# A helical minibinder on a protein-tyrosine-phosphatase

The starting design is a 74-residue minibinder that lays three helices against a protein-tyrosine-phosphatase from Actinomycetota.

Target: MPRGRTELVATVCFLCTGNAARSVMARAMFADRSEGHRAVGAGTLVLEGLPMSQRTRTALAAHGLADPDHRSRQFGPDHVDVDLVVAMEPSHVAWIRRHHPEVAARTASLPRLVRDLPAPDVGDLAARVASLDLSSVEVGDWEEVVDPASGDQADFDECATTLNSLVDVLVALVGPGEG

Starting design: QSLEEARQFLKGILEDGGFMQRARRAPPPPDDPDDEDRRQRNRRFYQSPVYKKNHRALQAALKELKRLLKARRQ

The predicted pose of the binder on its target:
């Protein structure tokens, strides 16, 4: 008999400003650990086509991960059909509500999802996400994963440590997909 | 207890002491990601006493939540 719930394959989009650090690391961590789901990354204000910086690459490598094919991408019309947008701060949620309201109900910060997304046994992912009323929630400063881009390697490394732990919980909350 | 208690504990860490404390007196976020004031506020955040103070509690709470979610799935 069923012991847990298997989701249809979802596409999860990780969103930050430049698609150069936070969303890149979080996407790679999710893609490595997810059981059957897809992960993509995008940004709200992007210089298109850039590889990740050396500091990002080094921080990710400390977690045993690499993504040498990463190129920065602007969030746009081809991302609006994803099942979940995982933002890194309130301004990303606000940007989605303004520019892509059709996906706002499936957009939340990583800290909010970790705090509030119901466990997989409550229902399928779409229903659990819908239960959060995400287009309407009041966002707060507690939802920010601080951008390391102004800092040195140590800032990138600690941001990766924080993202690593948050993404581990997110993977468990999303649940396994039907591969 | 339980997943609900762990989520309430995490909620307390996030709202009372987690990422929030680093920037409570900061000005509102600007529309420009190149804003020098924002860059200065973020500079060395991850090396700051407020981050280090809160980090251990956050990590412990996240680890426990992950453990409980895995147990519930089984």
């Amino acid at each position: 008999m069923p012991r847990g719930r298997t989701e249809l394959v979802a596409t999860v989009c990780f969103l930050c400003t430049g698609n150069a650090a936070r969303s890149v690391m979080a996407r790679a961590m999710f893609a490595d650990r997810s059981e059957g789901h897809r992960a993509v990354g995008a940004g709200t204000l992007v210089l298109e086509g850039l590889p990740m910086s050396q500091r990002t690459r080094t921080a990710l490598a400390a977690h045993g991960l690499a993504d040498p094919d990463h190129r920065s991408r602007q969030f746009g019309p081809d991302h609006v059909d994803v099942d979940l947008v995982v933002a890194m701060e309130p301004s990303h949620v606000a940007w989605i509500r303004r520019h892509h309201p059709e996906v706002a109900a499936r957009t939340a910060s990583l800290p909010r999802l970790v705090r509030d997304l119901p466990a997989p046994d409550v229902g399928d992912l779409a229903a659990r996400v819908a239960s959060l009323d995400l287009s309407s929630v009041e966002v707060g400063d507690w939802e920010e994963v601080v951008d390391p881009a102004s800092g040195d390697q140590a800032d990138f490394d600690e941001c990766a440590t924080t993202l690593n732990s948050l993404v581990d919980v997110l993977v468990a909350l999303v649940g396994p997909g039907e591969g | 207890q339980s997943l609900e208690e762990a989520r309430q504990f995490l909620k307390g860490i996030l709202e009372d002491g987690g990422f929030m404390q680093r920037a409570r007196r900061a000005p509102p976020p600007p529309d420009d990601p190149d804003d020098e004031d924002r860059r200065q506020r973020n500079r060395r955040f991850y090396q700051s006493p407020v981050y280090k103070k809160n980090h251990r509690a956050l990590q412990a709470a996240l680890k426990e939540l992950k453990r409980l979610l895995k147990a519930r799935r089984q």

Helix 1 runs past target V114, R115 and W142. Helix 2 meets the target loop around S150, and helix 3 follows the target helix bearing E158 and V169. All structures and effects here come from comparing computed models, with nothing measured. Each trial makes substitutions in the reference, meaning the best binder so far.

## Charged and polar contacts

Problem 1. What is the net effect on predicted binding of R39A, K66R and R72L?

Solution. A large loss. A39 gives up a hydrogen bond to target S150. R66, though still positive, loses the salt bridge to target D168, and uncharged L72 cannot keep the one to target D121. These polar losses probably add up. The starting design remains the reference.

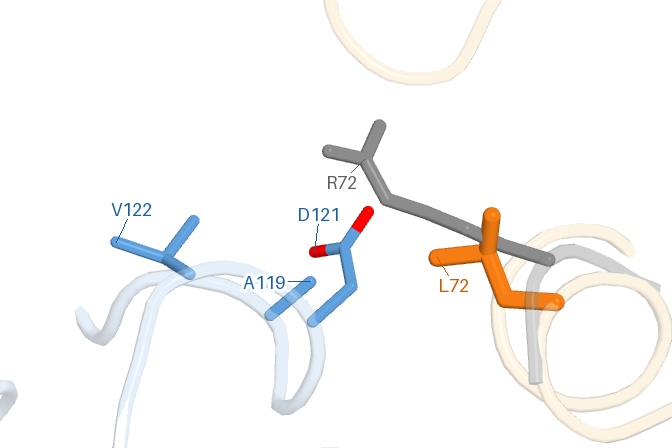
R72L beside target A119, D121 and V122, with the old side chain gray, the new one orange and target residues blue. Only one of the repeated predictions is pictured each time, with dashes for its possible hydrogen bonds; a bond that most other predictions lack is treated as absent in the text.

Problem 2. In which direction do R7V, F19Y and M20A push predicted binding?

Solution. Sharply downward, and the model cannot place the variant reliably. In the reference, R7 hydrogen-bonds to the backbone of target V114, R115 and L117, which a valine side chain cannot do. F19 rests against target E144 and T162, and M20 against target D141 and W142, so any of the substitutions could contribute.

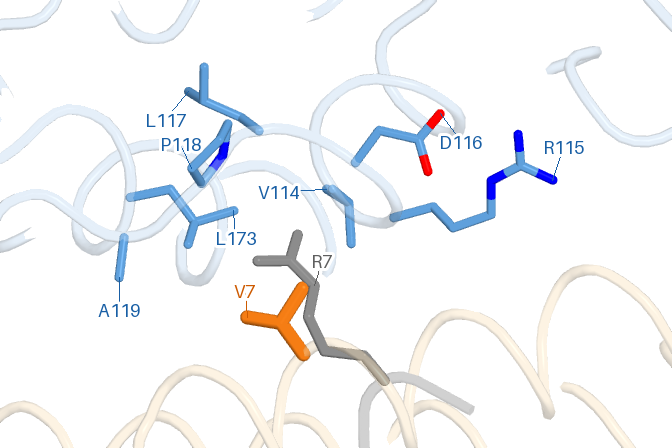
R7V beside target V114, R115, D116 and L117.

Problem 3. How do Q21N, Y46K and H55Q alter modelled recognition of the target?

Solution. Recognition improves, and this variant becomes the reference. Y46 lay across target V146, P148, D155 and E158, with a hydrogen bond to the V146 backbone. K46 instead forms salt bridges with target D155 and E158, plausibly a better match for this acidic patch. N21 and Q55 only graze the target.

The pose also shifts. R22 now pairs with target D141, R25 pairs with target E144, and N42 hydrogen-bonds to target D155, while F19, M20 and R24 lose contacts. No single substitution can take the credit.

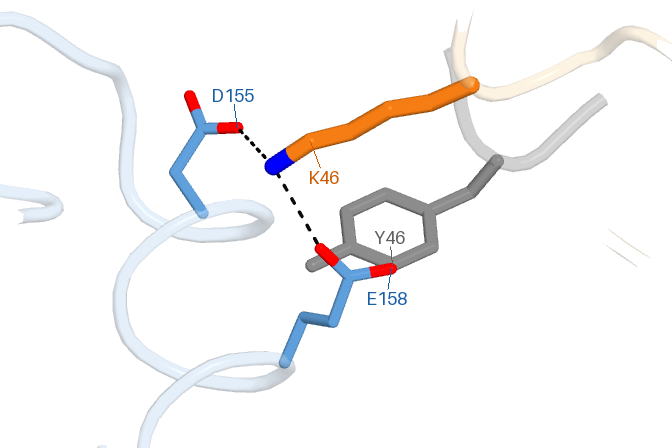
Y46K beside target D155 and E158, with the old binder laid onto the new pose.

## Nonpolar contacts on helices 1 and 3

Problem 4. Is a gain, a loss or no change predicted from R25K, R38M and L69F?

Solution. A loss, so the reference stays. K25 keeps the salt bridge to target E144, and position 38 has no lasting contact before or after. L69 touched target A172 and L173, whereas the bulkier F69 touches target A119, V169 and L173. The contacts do not clearly explain the decline.

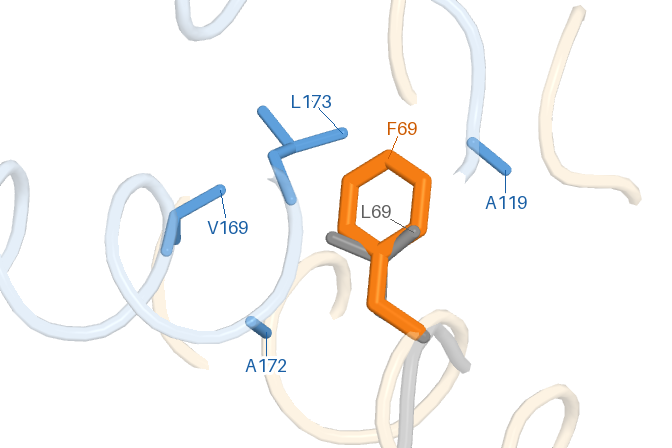
L69F among target A119, V169, A172 and L173.

Problem 5. What net effect on binding is expected from R39N, L62H and L65V?

Solution. A large loss, with no dependable placement of the binder. In the reference, L62 sits against target S165, L166 and V169, and L65 also covers V169. Polar histidine and shorter valine may suit this largely nonpolar patch poorly. Asparagine may also be too short to replace R39's hydrogen bond to the target S150 backbone.

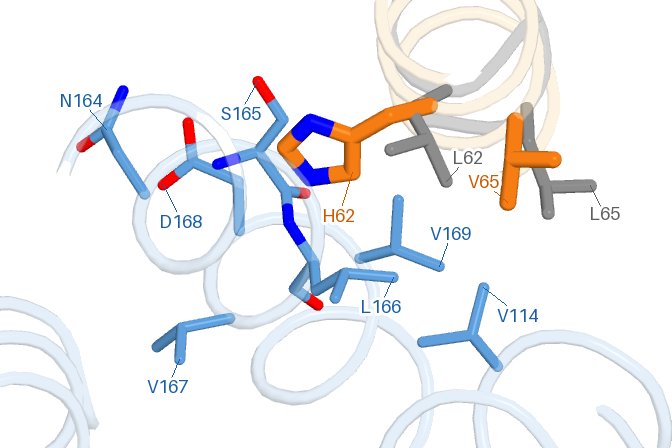
L62H and L65V near target S165, L166 and V169, with the variant laid onto the earlier design's pose.

Problem 6. Which way do L14M, R39K and K46V move computed binding?

Solution. Downward. M14 extends leucine's contact with target W142 to target P111, V114 and R115. However, K39 touches target S150 without the backbone hydrogen bond, and V46 loses the salt bridges to target D155 and E158. The lost polar contacts appear to outweigh the broader packing, and the reference is kept.

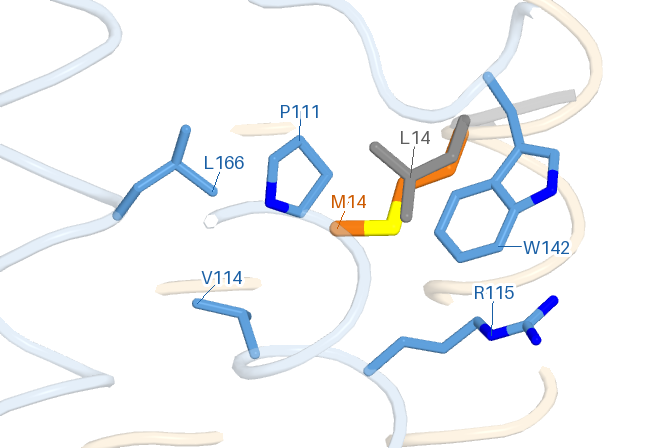
L14M among target P111, V114, R115 and W142.

## Around target R115 and S165

Problem 7. What do R7K, R25L and L69A do to predicted recognition?

Solution. It is essentially unchanged, so the reference stands. K7 still hydrogen-bonds to the backbone of target R115 and L117, though no longer V114. A69 retains contact with target A172 and L173. L25 gives up the salt bridge to target E144, and N42 loses its bond to target D155. New contacts from P28 to target S150 and from R73 to target P120 and A172 may compensate.

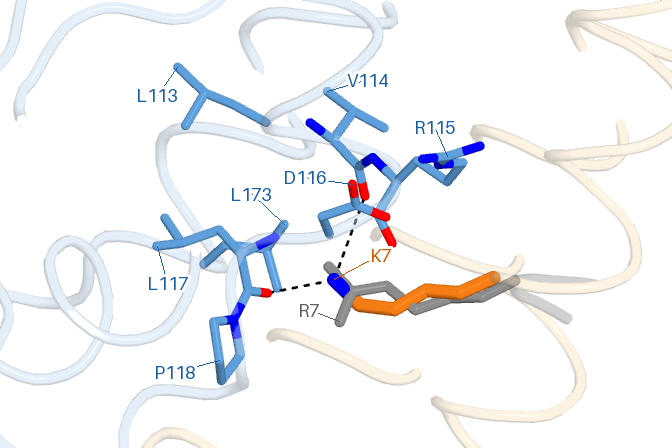
R7K beside target V114, R115 and L117.

Problem 8. Gain, loss or no change in modelled binding from K11A, R22K and R44E?

Solution. A gain, making this the new reference. K11 held a positive charge close to target R115, and A11 keeps the contact without the likely repulsion. K22 preserves the salt bridge to target D141 and also nestles against it. Position 44 stays clear of the target, while R73 picks up target P176. Relief of charge repulsion is a plausible cause, but the trial does not isolate it.

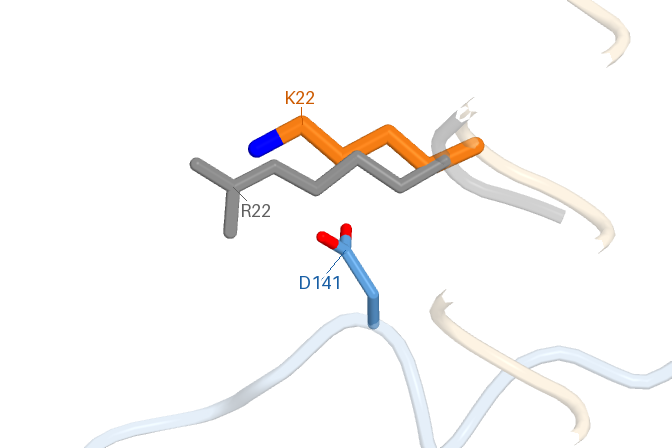
R22K beside target D141.

Problem 9. What is the predicted net effect of R7V, Q59L and L65V?

Solution. A large loss in binding. V7 forfeits arginine's backbone hydrogen bonds and merely brushes target R115, while V65 scarcely reaches target V169. L59 trades a hydrogen bond to target S165 for contact with target T161. Elsewhere, E15 gains a salt bridge to target R115 and R73 loses one to target E35. The short valines seem to loosen both helices.

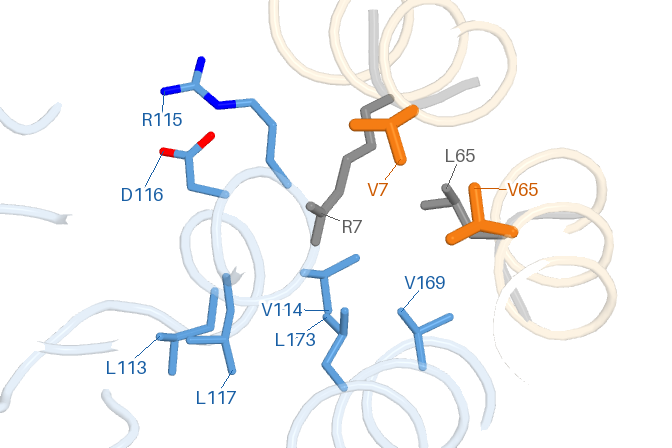
R7V and L65V near target V114, R115, L117 and V169.

Problem 10. In which direction do E15K, K53Q and Q59L push expected binding?

Solution. Nowhere appreciable, and the reference holds. K15 has only a faint contact with target W142, where E15 rested, and position 53 stays off the interface. L59 again swaps target S165 for T161, while Q55 gains a hydrogen bond to target T162. R73 again loses target E35. This suggests that the valines, rather than Q59L, drove the previous loss.

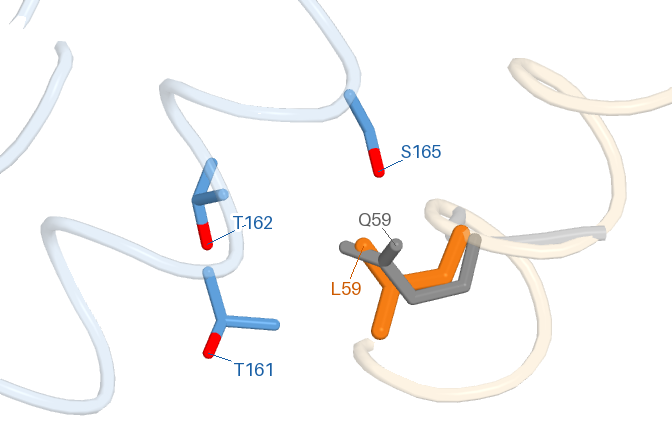
Q59L beside target T161, T162 and S165.

## Helix 1 and the target backbone at V114 to L117

Problem 11. How do R7W, R39N and Y51R alter predicted recognition?

Solution. It worsens greatly, and the binder's position becomes uncertain. Tryptophan's rigid ring is unlikely to reproduce R7's backbone bonds. In the reference, R39 bonds to the target S150 backbone and pairs with target D152, despite lying near target R55, and Y51 hydrogen-bonds to target E158. With all three helices altered, the cause cannot be singled out.

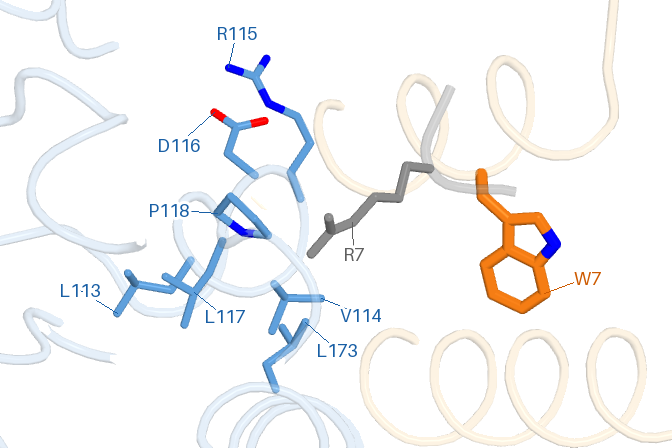
R7W near target V114, R115 and L117, with the variant laid onto the earlier design's pose.

Problem 12. Does the model predict gain, loss or no change from R7Y, L14A and Q55E?

Solution. A large loss, without a trustworthy binding arrangement. Tyrosine lacks R7's charge and flexible reach. Alanine probably leaves a gap where L14 met target P111 and W142. Q55 only skimmed target E158 and T162, but glutamate there could be repelled by that acidic neighbour.

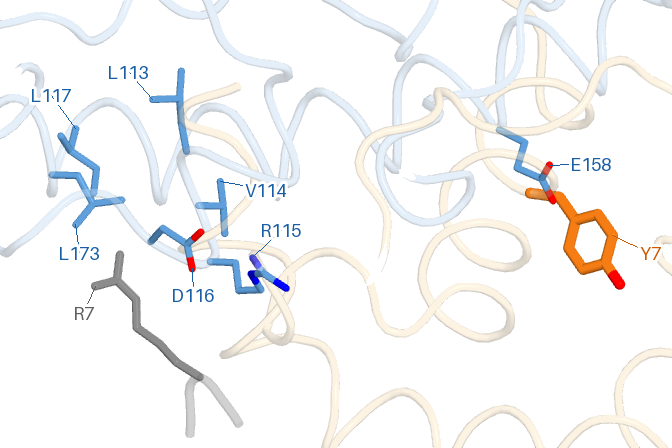
R7Y near target V114, R115 and L117, with the variant laid onto the earlier design's pose.

Problem 13. What is the net effect on computed binding of R7L, K46Y and Q55N?

Solution. A large loss, and the model settles on no clear placement. Leucine offers no side-chain hydrogen bonds to the target backbone, and restoring Y46 removes the charge that paired with target D155 and E158. Q55N shortens a side chain with little contact. Since Y46 was compatible with the starting pose, R7L is the likelier cause.

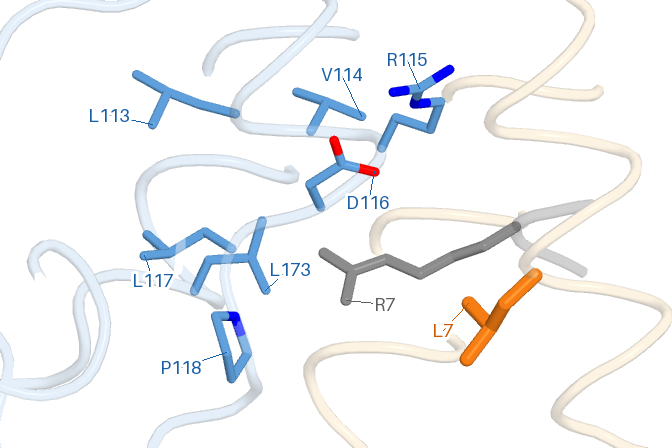
R7L near target V114, R115 and L117, with the variant laid onto the earlier design's pose.

## The edges near target W142 and T161

Problem 14. Which way do E15K, A57D and E64R move predicted binding?

Solution. It stays about level, leaving the reference in place. K15 again eases away from target W142, while L10 gains contact with target V114. Positions 57 and 64 have no consistent target contact before or after, which may explain why their charge changes are tolerated.

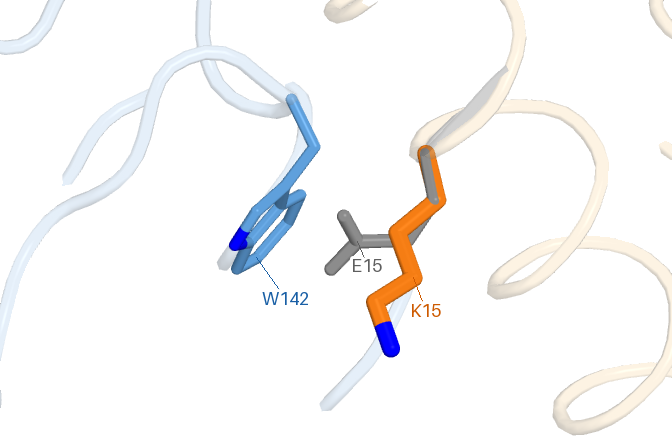
E15K beside target W142.

Problem 15. How do E15K, D37E and Q59L change modelled recognition?

Solution. Hardly at all, so they are not carried forward. K15 loosens the contact with target W142, position 37 stays off the interface, and L59 leaves target S165 for T161. New contacts from L10 to target V114 and from Q55 to target T162 may offset these changes.

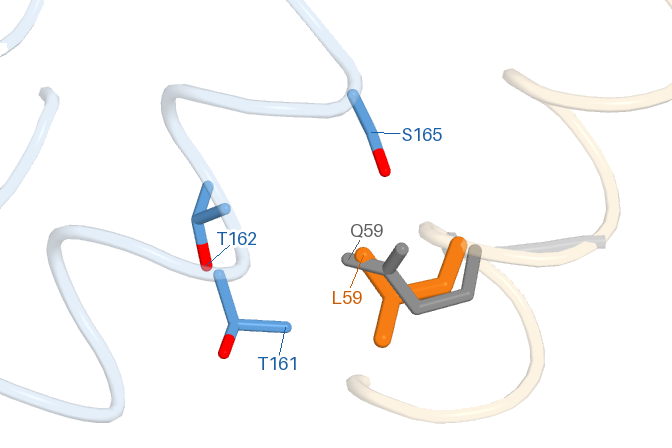
Q59L next to target T161, T162 and S165.

## What the target wants

The best design comes from trial 8 and carries K11A, Q21N, R22K, R44E, Y46K and H55Q. Its interface is modelled with confidence, and it is predicted to bind better than the start.

Final design: QSLEEARQFLAGILEDGGFMNKARRAPPPPDDPDDEDRRQRNREFKQSPVYKKNQRALQAALKELKRLLKARRQ

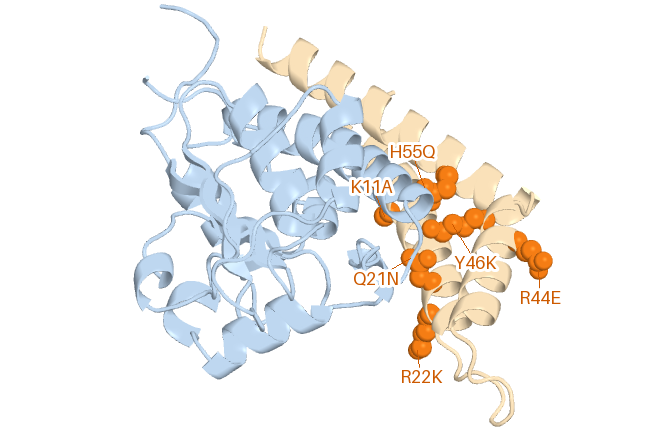
The final complex, with the target pale blue, the binder pale orange and side chains that differ from the start as orange spheres.

Every trial combines substitutions, so preferences at single positions are inferences. The predictions favor a long, positive hydrogen-bond donor at binder position 7, facing the target backbone from V114 to L117. Arginine or lysine serves, whereas every variant with an aliphatic or aromatic residue there fares far worse.

They also favor positive side chains along the target's acidic surface: K22 at target D141, R39 at S150 and D152, K46 at D155 and E158, K66 at D168, and R72 at D121. Position 11, beside target R115, appears better small and neutral. Leucines suit position 14 against target W142 and positions 62 and 65 against target V169. Positions 15 and 59 are more forgiving.

The predictions argue against replacing R39, removing the charge at 46 or 72, shortening L14 or L65, and placing a polar residue at 62.